The target is an archaeal response regulator, with the sequence: MSEMVMVVDDEKGFLHLARKILEKEGYRVITAESGAEALEKLRRTRPDLILLDVMMPEMDGWELCRRIKGESSTADIAVAMLTVRDSEEDKVKSLGLCRADWHITKPDDFKKIGDTVRWLIERSGQKKVSVK

The starting minibinder has the sequence: SQRAKDLQTLKWIRKQMRQHQRALKEAKKLLAQFIEVERTGSPALADALGDRFNFFSIPELRQIIAYIKQQLRFLRREEREVLAALAAQ

In silico complex, binder last:
């Protein structure tokens, strides 16, 4: 219940359904339809996890992730790239270049988003302890 | 059930391990290609890499490889822990 999740995706339908599912499971949810909106909201709010779609107009998710990880005030927020993109170079960009914590294929069953988020939050906390 | 949760966690860990392994293989391939361009000075090899010079450099690819290896070590530890939990059930 106390964990906050930001979901960034230009597809309003996905944002709507993800919010409903995640709120029903007890998460606080913030949505953003663009990279610019996400950065604006991050100035006022500190989520425990950011789910970030790659394929967005203007500022794609890799650029947004790079900005989040490059700013000291947000760099330790867990980021999962949540996308349909699956090429090996896309994985290098997500996991290496922009230092996203996770690269996750969007689930085809929206009910699984809650299980995905629970797993990501738990494992991201363990990663922070392990890296230290 | 706890067993069902652990099996789903194992499935996700293994999926993440595969994604990281594929990224590692590609990063090593990119590094080799960048090194070959630097060694030979070949315009044709450089042209084949194209816009990748806007995203990567040899020092950065080395750091990317090291980082992905570190994440794989973490994921392998997680896999072992879940397998041990499943064996105890």
């Amino acid at each position: 219940m106390s964990e906050m999740v930001m979901v960034v995706d230009d597809e309003k339908g996905f944002l709507h359904l993800a919010r409903k599912i995640l709120e029903k499971e007890g998460y606080r949810v913030i949505t953003a339809e663009s990279g610019a909106e996400a950065l604006e909201k991050l100035r006022r709010t500190r989520p425990d996890l950011i789910l970030l779609d790659v394929m967005m107009p203007e500022m794609d998710g890799w650029e947004l992730c790079r900005r989040i990880k490059g700013e000291s005030s947000t760099a330790d927020i867990a980021v999962a790239m949540l996308t349909v993109r699956d090429s090996e170079e896309d994985k290098v960009k997500s996991l290496g270049l922009c230092r996203a914590d996770w690269h996750i294929t969007k689930p085809d069953d929206f009910k699984k988003i809650g299980d995905t988020v629970r797993w990501l939050i738990e494992r991201s906390g363990q990663k922070k302890v392990s890296v230290k | 059930s706890q067993r069902a949760k652990d099996l789903q966690t194992l499935k996700w860990i293994r999926k993440q391990m595969r994604q990281h392994q594929r990224a590692l293989k590609e990063a090593k391939k990119l590094l080799a290609q960048f090194i070959e361009v630097e060694r030979t000075g070949s315009p044709a090899l450089a042209d084949a890499l194209g816009d990748r010079f806007n995203f990567f450099s040899i020092p950065e690819l080395r750091q990317i490889i090291a980082y992905i290896k570190q994440q794989l070590r973490f994921l392998r530890r997680e896999e072992r822990e879940v397998l041990a939990a499943l064996a105890a059930q």

All structures and effects described here are computed predictions, and none has been measured in an experiment.

## Variant 1: R52H and E60H

Introduced into the binder, R52H and E60H give a predicted affinity far below that of the starting design, which serves as the reference until a variant outranks it. In the reference, binder R52 in helix 3 forms a salt bridge with target E89, and binder E60 in helix 4 rests against target L97. Histidine is mostly uncharged and would probably give up the bridge. However, the variant cannot be placed confidently on the target, and the effects of the two swaps cannot be separated. Neither is kept.

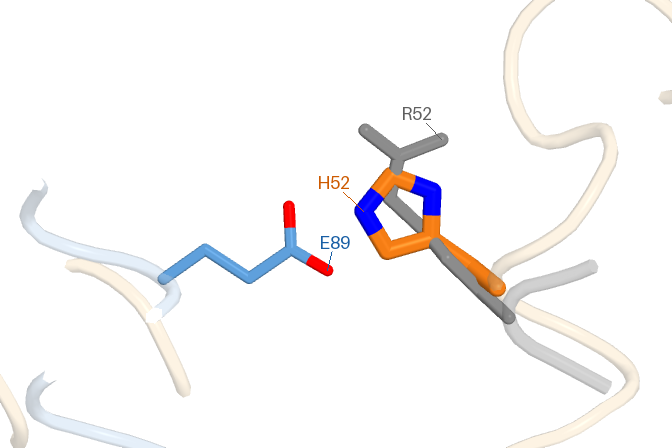
R52H beside target E89, with the old side chain in gray, the new one in orange and the target's residue in blue. These views use one predicted model apiece and draw its polar contacts as dashes; only those that persist from model to model count as bonds in the text.

## Variant 2: E26P

Taken on its own, E26P appears to disfavor binding strongly in the predictions. Binder E26, in helix 1, touches target E88 and V92 and lies close to the like charge of target E89. Removing that charge might seem useful, but proline lacks the backbone NH that a helix needs and probably distorts this one. No reliable bound structure emerges, and E26 stays.

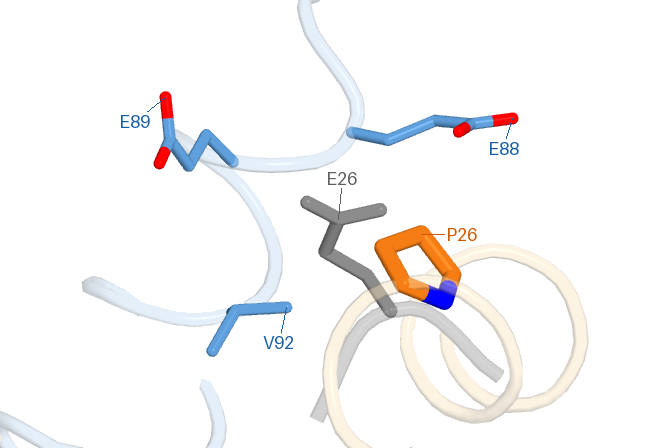
E26P with target E88, E89 and V92.

## Variant 3: Y67H

Put simply, Y67H is predicted to make this binder stick to the target less tightly. Binder Y67, in helix 4, lies against target L95 and R99. The smaller, more polar histidine ring may cover these side chains less well, although its placement is uncertain. The reference is unchanged.

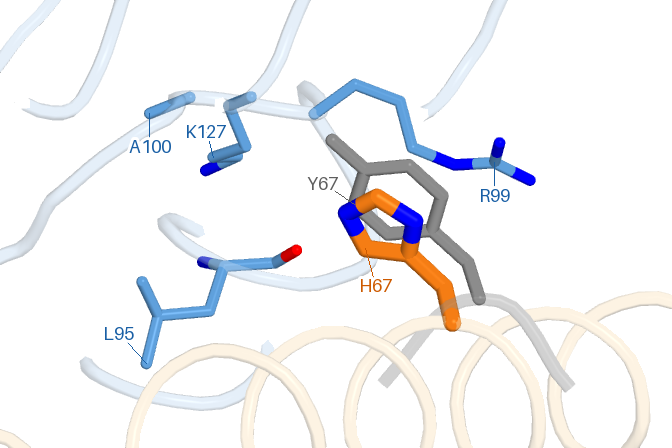
Y67H with target L95, R99, A100 and K127.

## Variant 4: R52P

Once R52P is introduced, predicted affinity is severely compromised. Proline cannot replace the salt bridge from binder R52 to target E89, and it may also bend helix 3. Without a dependable model of the complex, either cost remains possible. The swap is dropped.

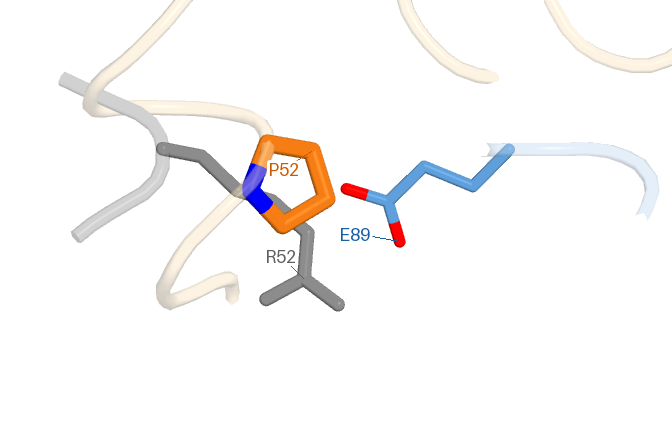
R52P beside target E89.

## Variant 5: A27L and L75P

Taken together, A27L and L75P are predicted to disfavor binding heavily. Binder A27 in helix 1 sits against target V92, and binder L75 in helix 4 against target W102. Leucine may crowd a space suited to alanine, while proline may disrupt helix 4. The variant has no clear binding mode and neither swap is tested alone, so the cause is unresolved. Both are discarded.

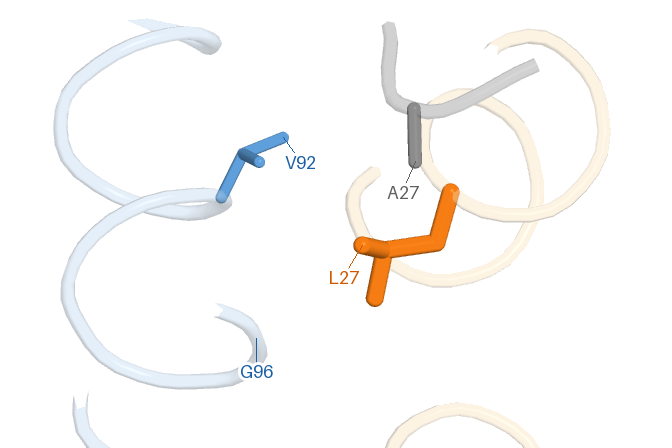
A27L with target V92 and G96.

## Variant 6: F55M

In short, F55M is expected to make the binder hold the target much less tightly. Binder F55, in helix 3, only grazes target K93 and L97, and the methionine variant cannot be positioned reliably. Such light contacts do not explain so large a loss. F55 remains in the reference.

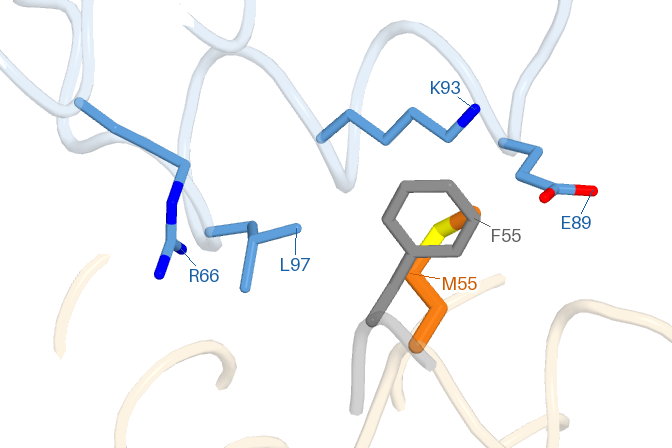
F55M with target R66, E89, K93 and L97.

## Variant 7: F56I

Introduced into the binder, F56I gives a sharply reduced computed affinity. Binder F56 reaches from a loop onto the hydrophobic target residues V92 and L97. Isoleucine is also hydrophobic, but it is shorter and branches near the backbone, so it may not span the same patch. Its contacts are unresolved, and the swap is not kept.

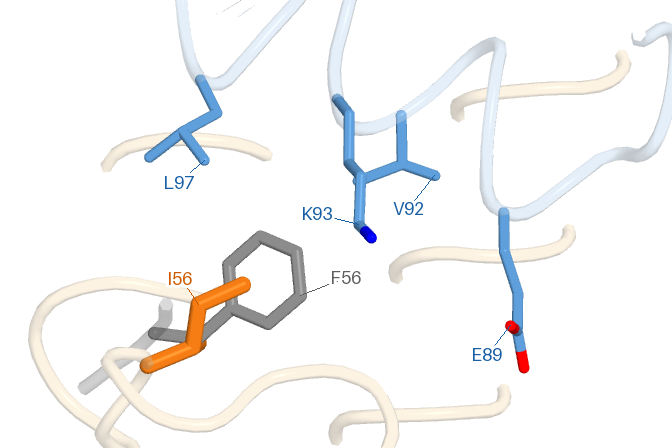
F56I with target E89, V92, K93 and L97.

## Variant 8: Q19K and E26K

As a pair, Q19K and E26K appear strongly unfavorable to modelled binding. In helix 1, binder Q19 hydrogen-bonds to target K91, while binder E26 lies by target E88, E89 and V92. Lysine at 26 could suit its acidic neighbors, but lysine at 19 would face another positive charge. With no trustworthy bound structure and no separate test of either swap, that account is tentative. The reference stands.

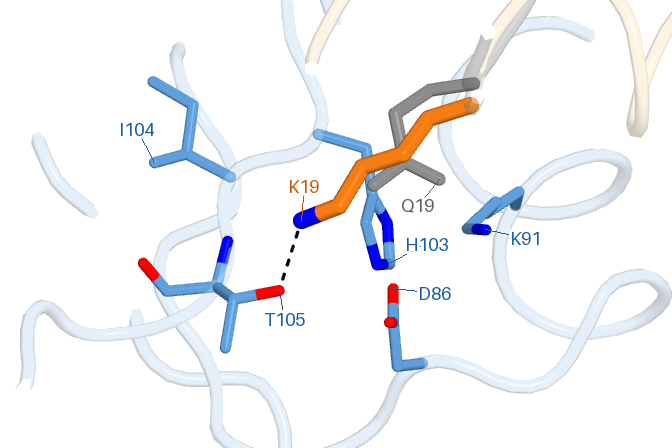
Q19K with target D86, K91, H103, I104 and T105.

## Variant 9: R52N

Put simply, R52N makes the binder's predicted grip far weaker. Asparagine is short and neutral, so it cannot reproduce the arginine's salt bridge to target E89. The new complex is uncertain, but histidine, proline and asparagine at binder position 52 all occur in much poorer variants, which suggests that a long, positive side chain matters here. R52 is retained.

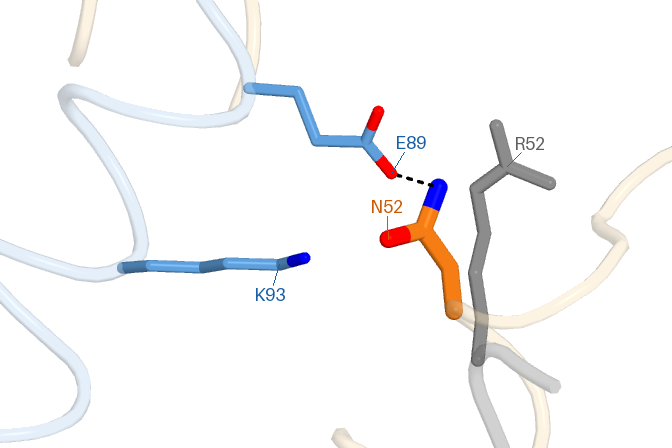
R52N with target E89 and K93.

## Variant 10: L30N

With L30N in the binder, predicted affinity falls steeply. Binder L30, in helix 1, makes no consistent contact with the target, and the variant finds no convincing placement, so contacts offer no explanation. One possibility is that leucine supports the binder's own fold in a way that polar asparagine cannot. The swap is set aside.

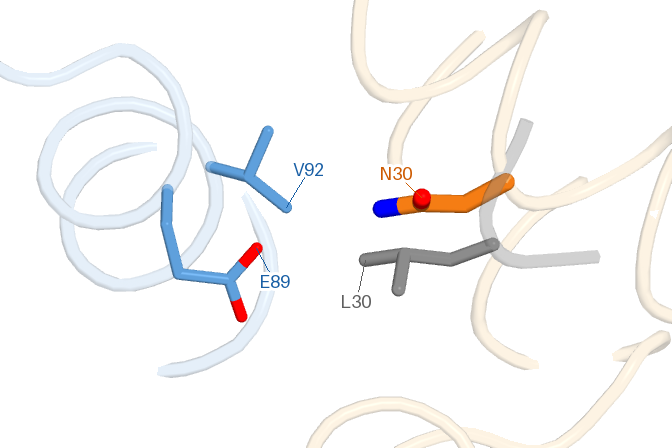
L30N with target E89 and V92.

## Variant 11: K15L and Y67Q

Taken together, K15L and Y67Q are computed to disfavor binding by a wide margin. Binder K15 in helix 1 has no lasting target contact in the reference, whereas binder Y67 leans on target L95 and R99. Loss of the aromatic ring is thus the likelier cause, though a double swap with an uncertain structure cannot establish this. Neither is carried forward.

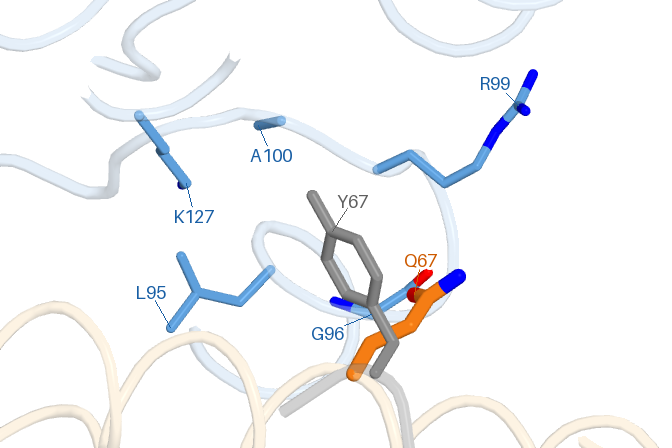
Y67Q with target L95, G96, R99, A100 and K127.

## Variant 12: H20M

In plain terms, H20M is predicted to make the binder stick far less tightly. Binder H20, in helix 1, meets target L95. Methionine would seem a reasonable partner for leucine, yet no well-defined complex results. The shape or polarity of the histidine ring may matter in a way this contact does not reveal. H20 stays.

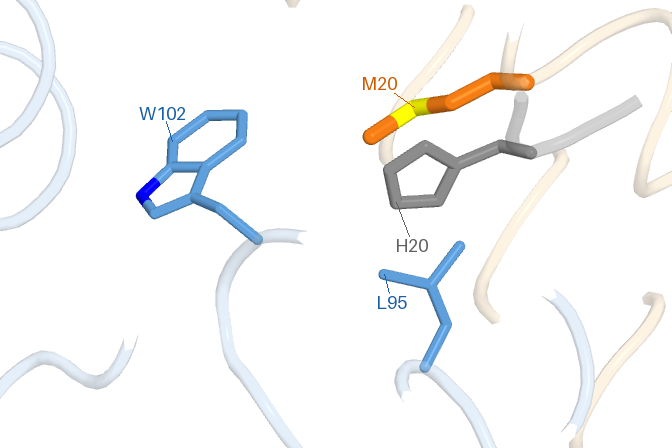
H20M with target L95 and W102.

## Variant 13: Y67Q

Introduced alone, Y67Q gives a predicted affinity that is badly compromised. The loss in variant 11 therefore does not require K15L. Glutamine's position is uncertain, but both it and histidine fare worse than tyrosine, suggesting that a broad aromatic ring suits the surface at target L95 and R99. The reference keeps Y67.

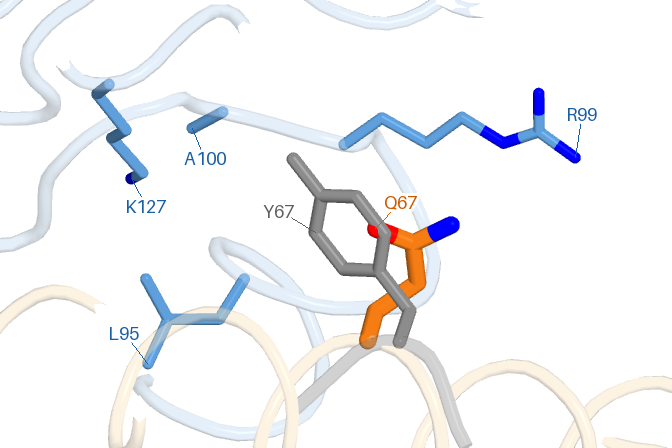
Y67Q with target L95, R99, A100 and K127.

## Variant 14: E26M and F56L

In combination, E26M and F56L appear to disfavor predicted binding greatly. Methionine at binder position 26 removes a negative charge near target E89, while leucine at 56 removes the ring that covers target V92 and L97. The result echoes F56I, but the bound arrangement is unclear and either swap could be responsible. Both are dropped.

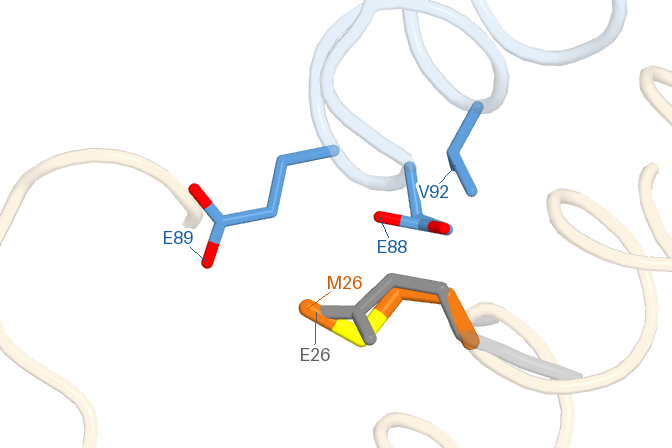
E26M with target E88, E89 and V92.

## Variant 15: F74D

Put simply, F74D is predicted to make this binder stick to the target much more tightly. Binder F74, in helix 4, lies against target Q126, K127 and S130, whereas the aspartate has no persistent target contact. Elsewhere, binder Q19 gains a hydrogen bond to the backbone of target H103.

A hydrophobic ring may be a poor match for that polar stretch, and removing it may let the binder settle differently. The negative charge could also suit the basic end of the target chain, although D74 forms no steady salt bridge. Evidently a contact need not be helpful just because it appears in a model. This variant becomes the reference.

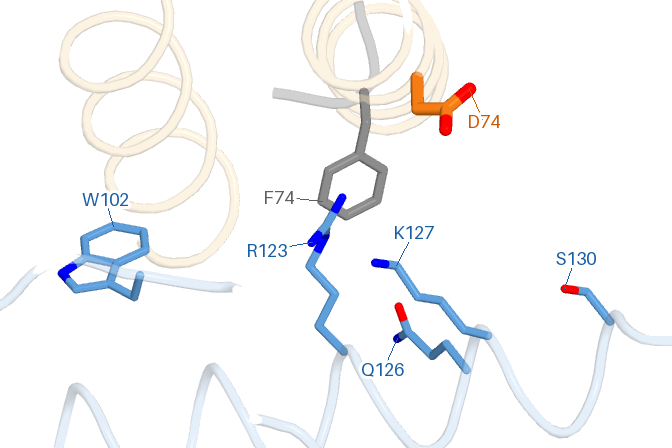
F74D with target W102, R123, Q126, K127 and S130.

## Variant 16: F55Y

Introduced into the new reference, F55Y gives an improved predicted affinity. Binder F55 now rests on target K93, and tyrosine keeps that contact while also reaching target L97. Unlike the methionine tried in the starting design, tyrosine preserves the aromatic ring, and its hydroxyl may suit the polar surroundings of a lysine. F55Y joins F74D in the reference.

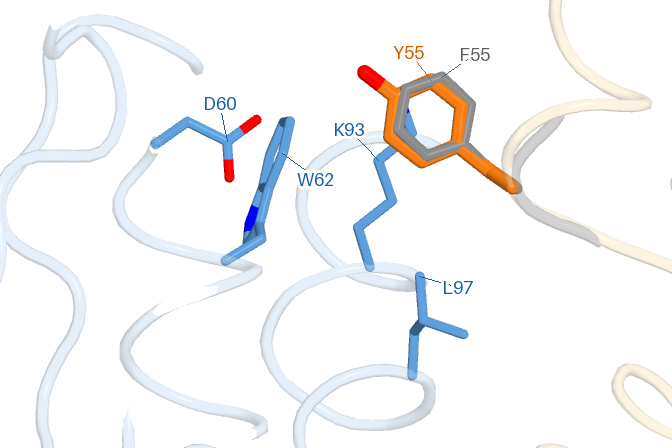
F55Y with target D60, W62, K93 and L97.

## Variant 17: W12M and Q16N

Taken together, W12M and Q16N appear to favor binding in the predictions. Both sit in helix 1. Binder M12 keeps the tryptophan's contacts with target W102, T116 and W119 and adds target D115. Binder N16 still touches target W102, as the glutamine does, and also meets target W119 and hydrogen-bonds to the backbone of target D101.

Other contacts shift too. Binder I13 and L75 gain contact with target W119, and binder E78 settles against target R123. Meanwhile, binder Q19 leaves target L95, and binder R22 loses a salt bridge to target E88. The smaller side chains may let the helices fit more closely around the target's tryptophans, though neither swap can be credited individually. Both enter the reference.

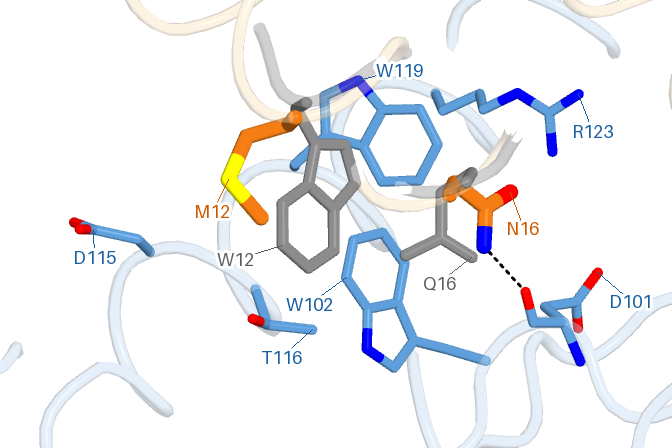
W12M and Q16N with target D101, W102, D115, T116, W119 and R123.

## Variant 18: E78D

In short, E78D is expected to leave the binder sticking about as tightly as before. Binder E78, in helix 4, lies along target R123 and forms a salt bridge with it. The shorter aspartate loses the packing but keeps the bridge, suggesting that charge matters more than length here. The reference retains E78.

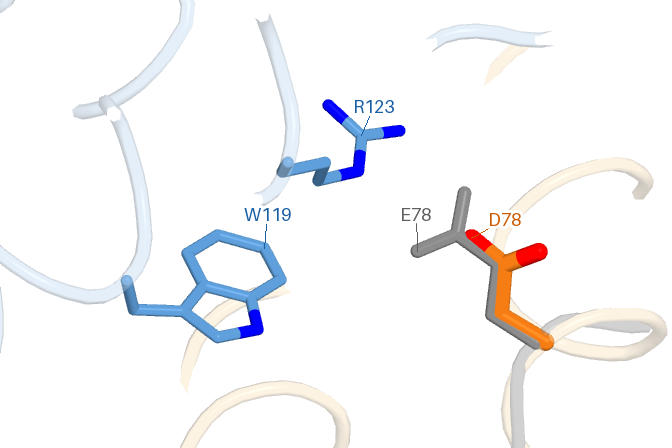
E78D with target W119 and R123.

## Variant 19: N16Y and Y55K

Introduced together, N16Y and Y55K give a far lower predicted affinity. Binder Y16 keeps the backbone hydrogen bond to target D101 and the contacts with target W102 and W119, and adds packing against target D101 and R123. Binder Y55 rests on target K93, whereas K55 only brushes target E89.

Elsewhere, binder Q19 gains contact with target L95 and binder I64 with target V92, while binder E26 parts from target E89 and binder E60 from target L97. Replacing a ring with a positive charge beside target K93 is a plausible cost, but the bulk of Y16 may also shift the binder. Neither swap is kept.

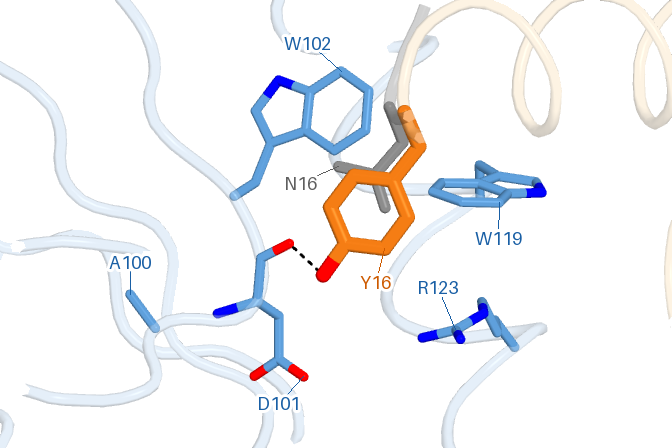
N16Y with target A100, D101, W102, W119 and R123.

## What the predictions favor

The best design is variant 17, which carries W12M, Q16N, F55Y and F74D and ranks far above the start in predicted binding. Its interface is modelled with confidence, and its sequence is: SQRAKDLQTLKMIRKNMRQHQRALKEAKKLLAQFIEVERTGSPALADALGDRFNYFSIPELRQIIAYIKQQLRDLRREEREVLAALAAQ

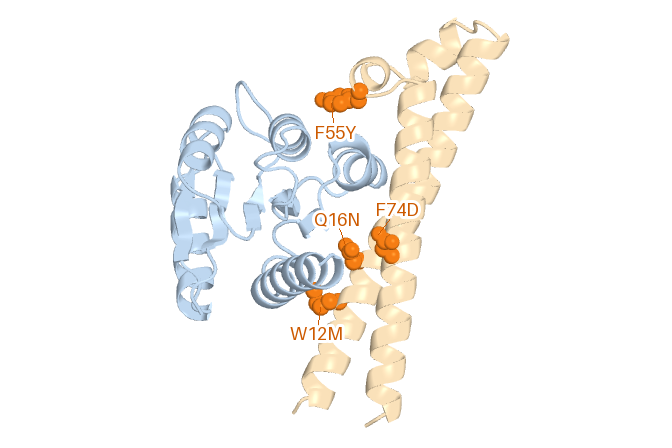
The final complex, with the target in pale blue, the binder in pale orange and the side chains that differ from the start as orange spheres.

Around target W102 and W119, the predictions favor nonpolar packing from binder M12, with I13 and L75 also meeting W119. Beside them, the amides of binder N16 and Q19 hydrogen-bond to the target backbone at D101 and H103, respectively. The evidence for M12 and N16 applies to them as a pair.

Along the target surface from V92 to R99, the predictions favor aromatic rings at binder positions 55, 56 and 67, and histidine at 20. Binder A23 and A27 fit against target V92, and binder I64 and I68 lie over target G96. Complementary charges flank this packing: arginine at binder position 52 for target E89, and either acidic residue at 78 for target R123. At binder position 74, aspartate is strongly preferred to phenylalanine.

The predictions argue against prolines within the helices, loss of the aromatic rings at 55, 56 or 67, and removal of the charge at 52. They also call for care with binder L30, where a polar replacement is costly even though the leucine makes no steady contact with the target.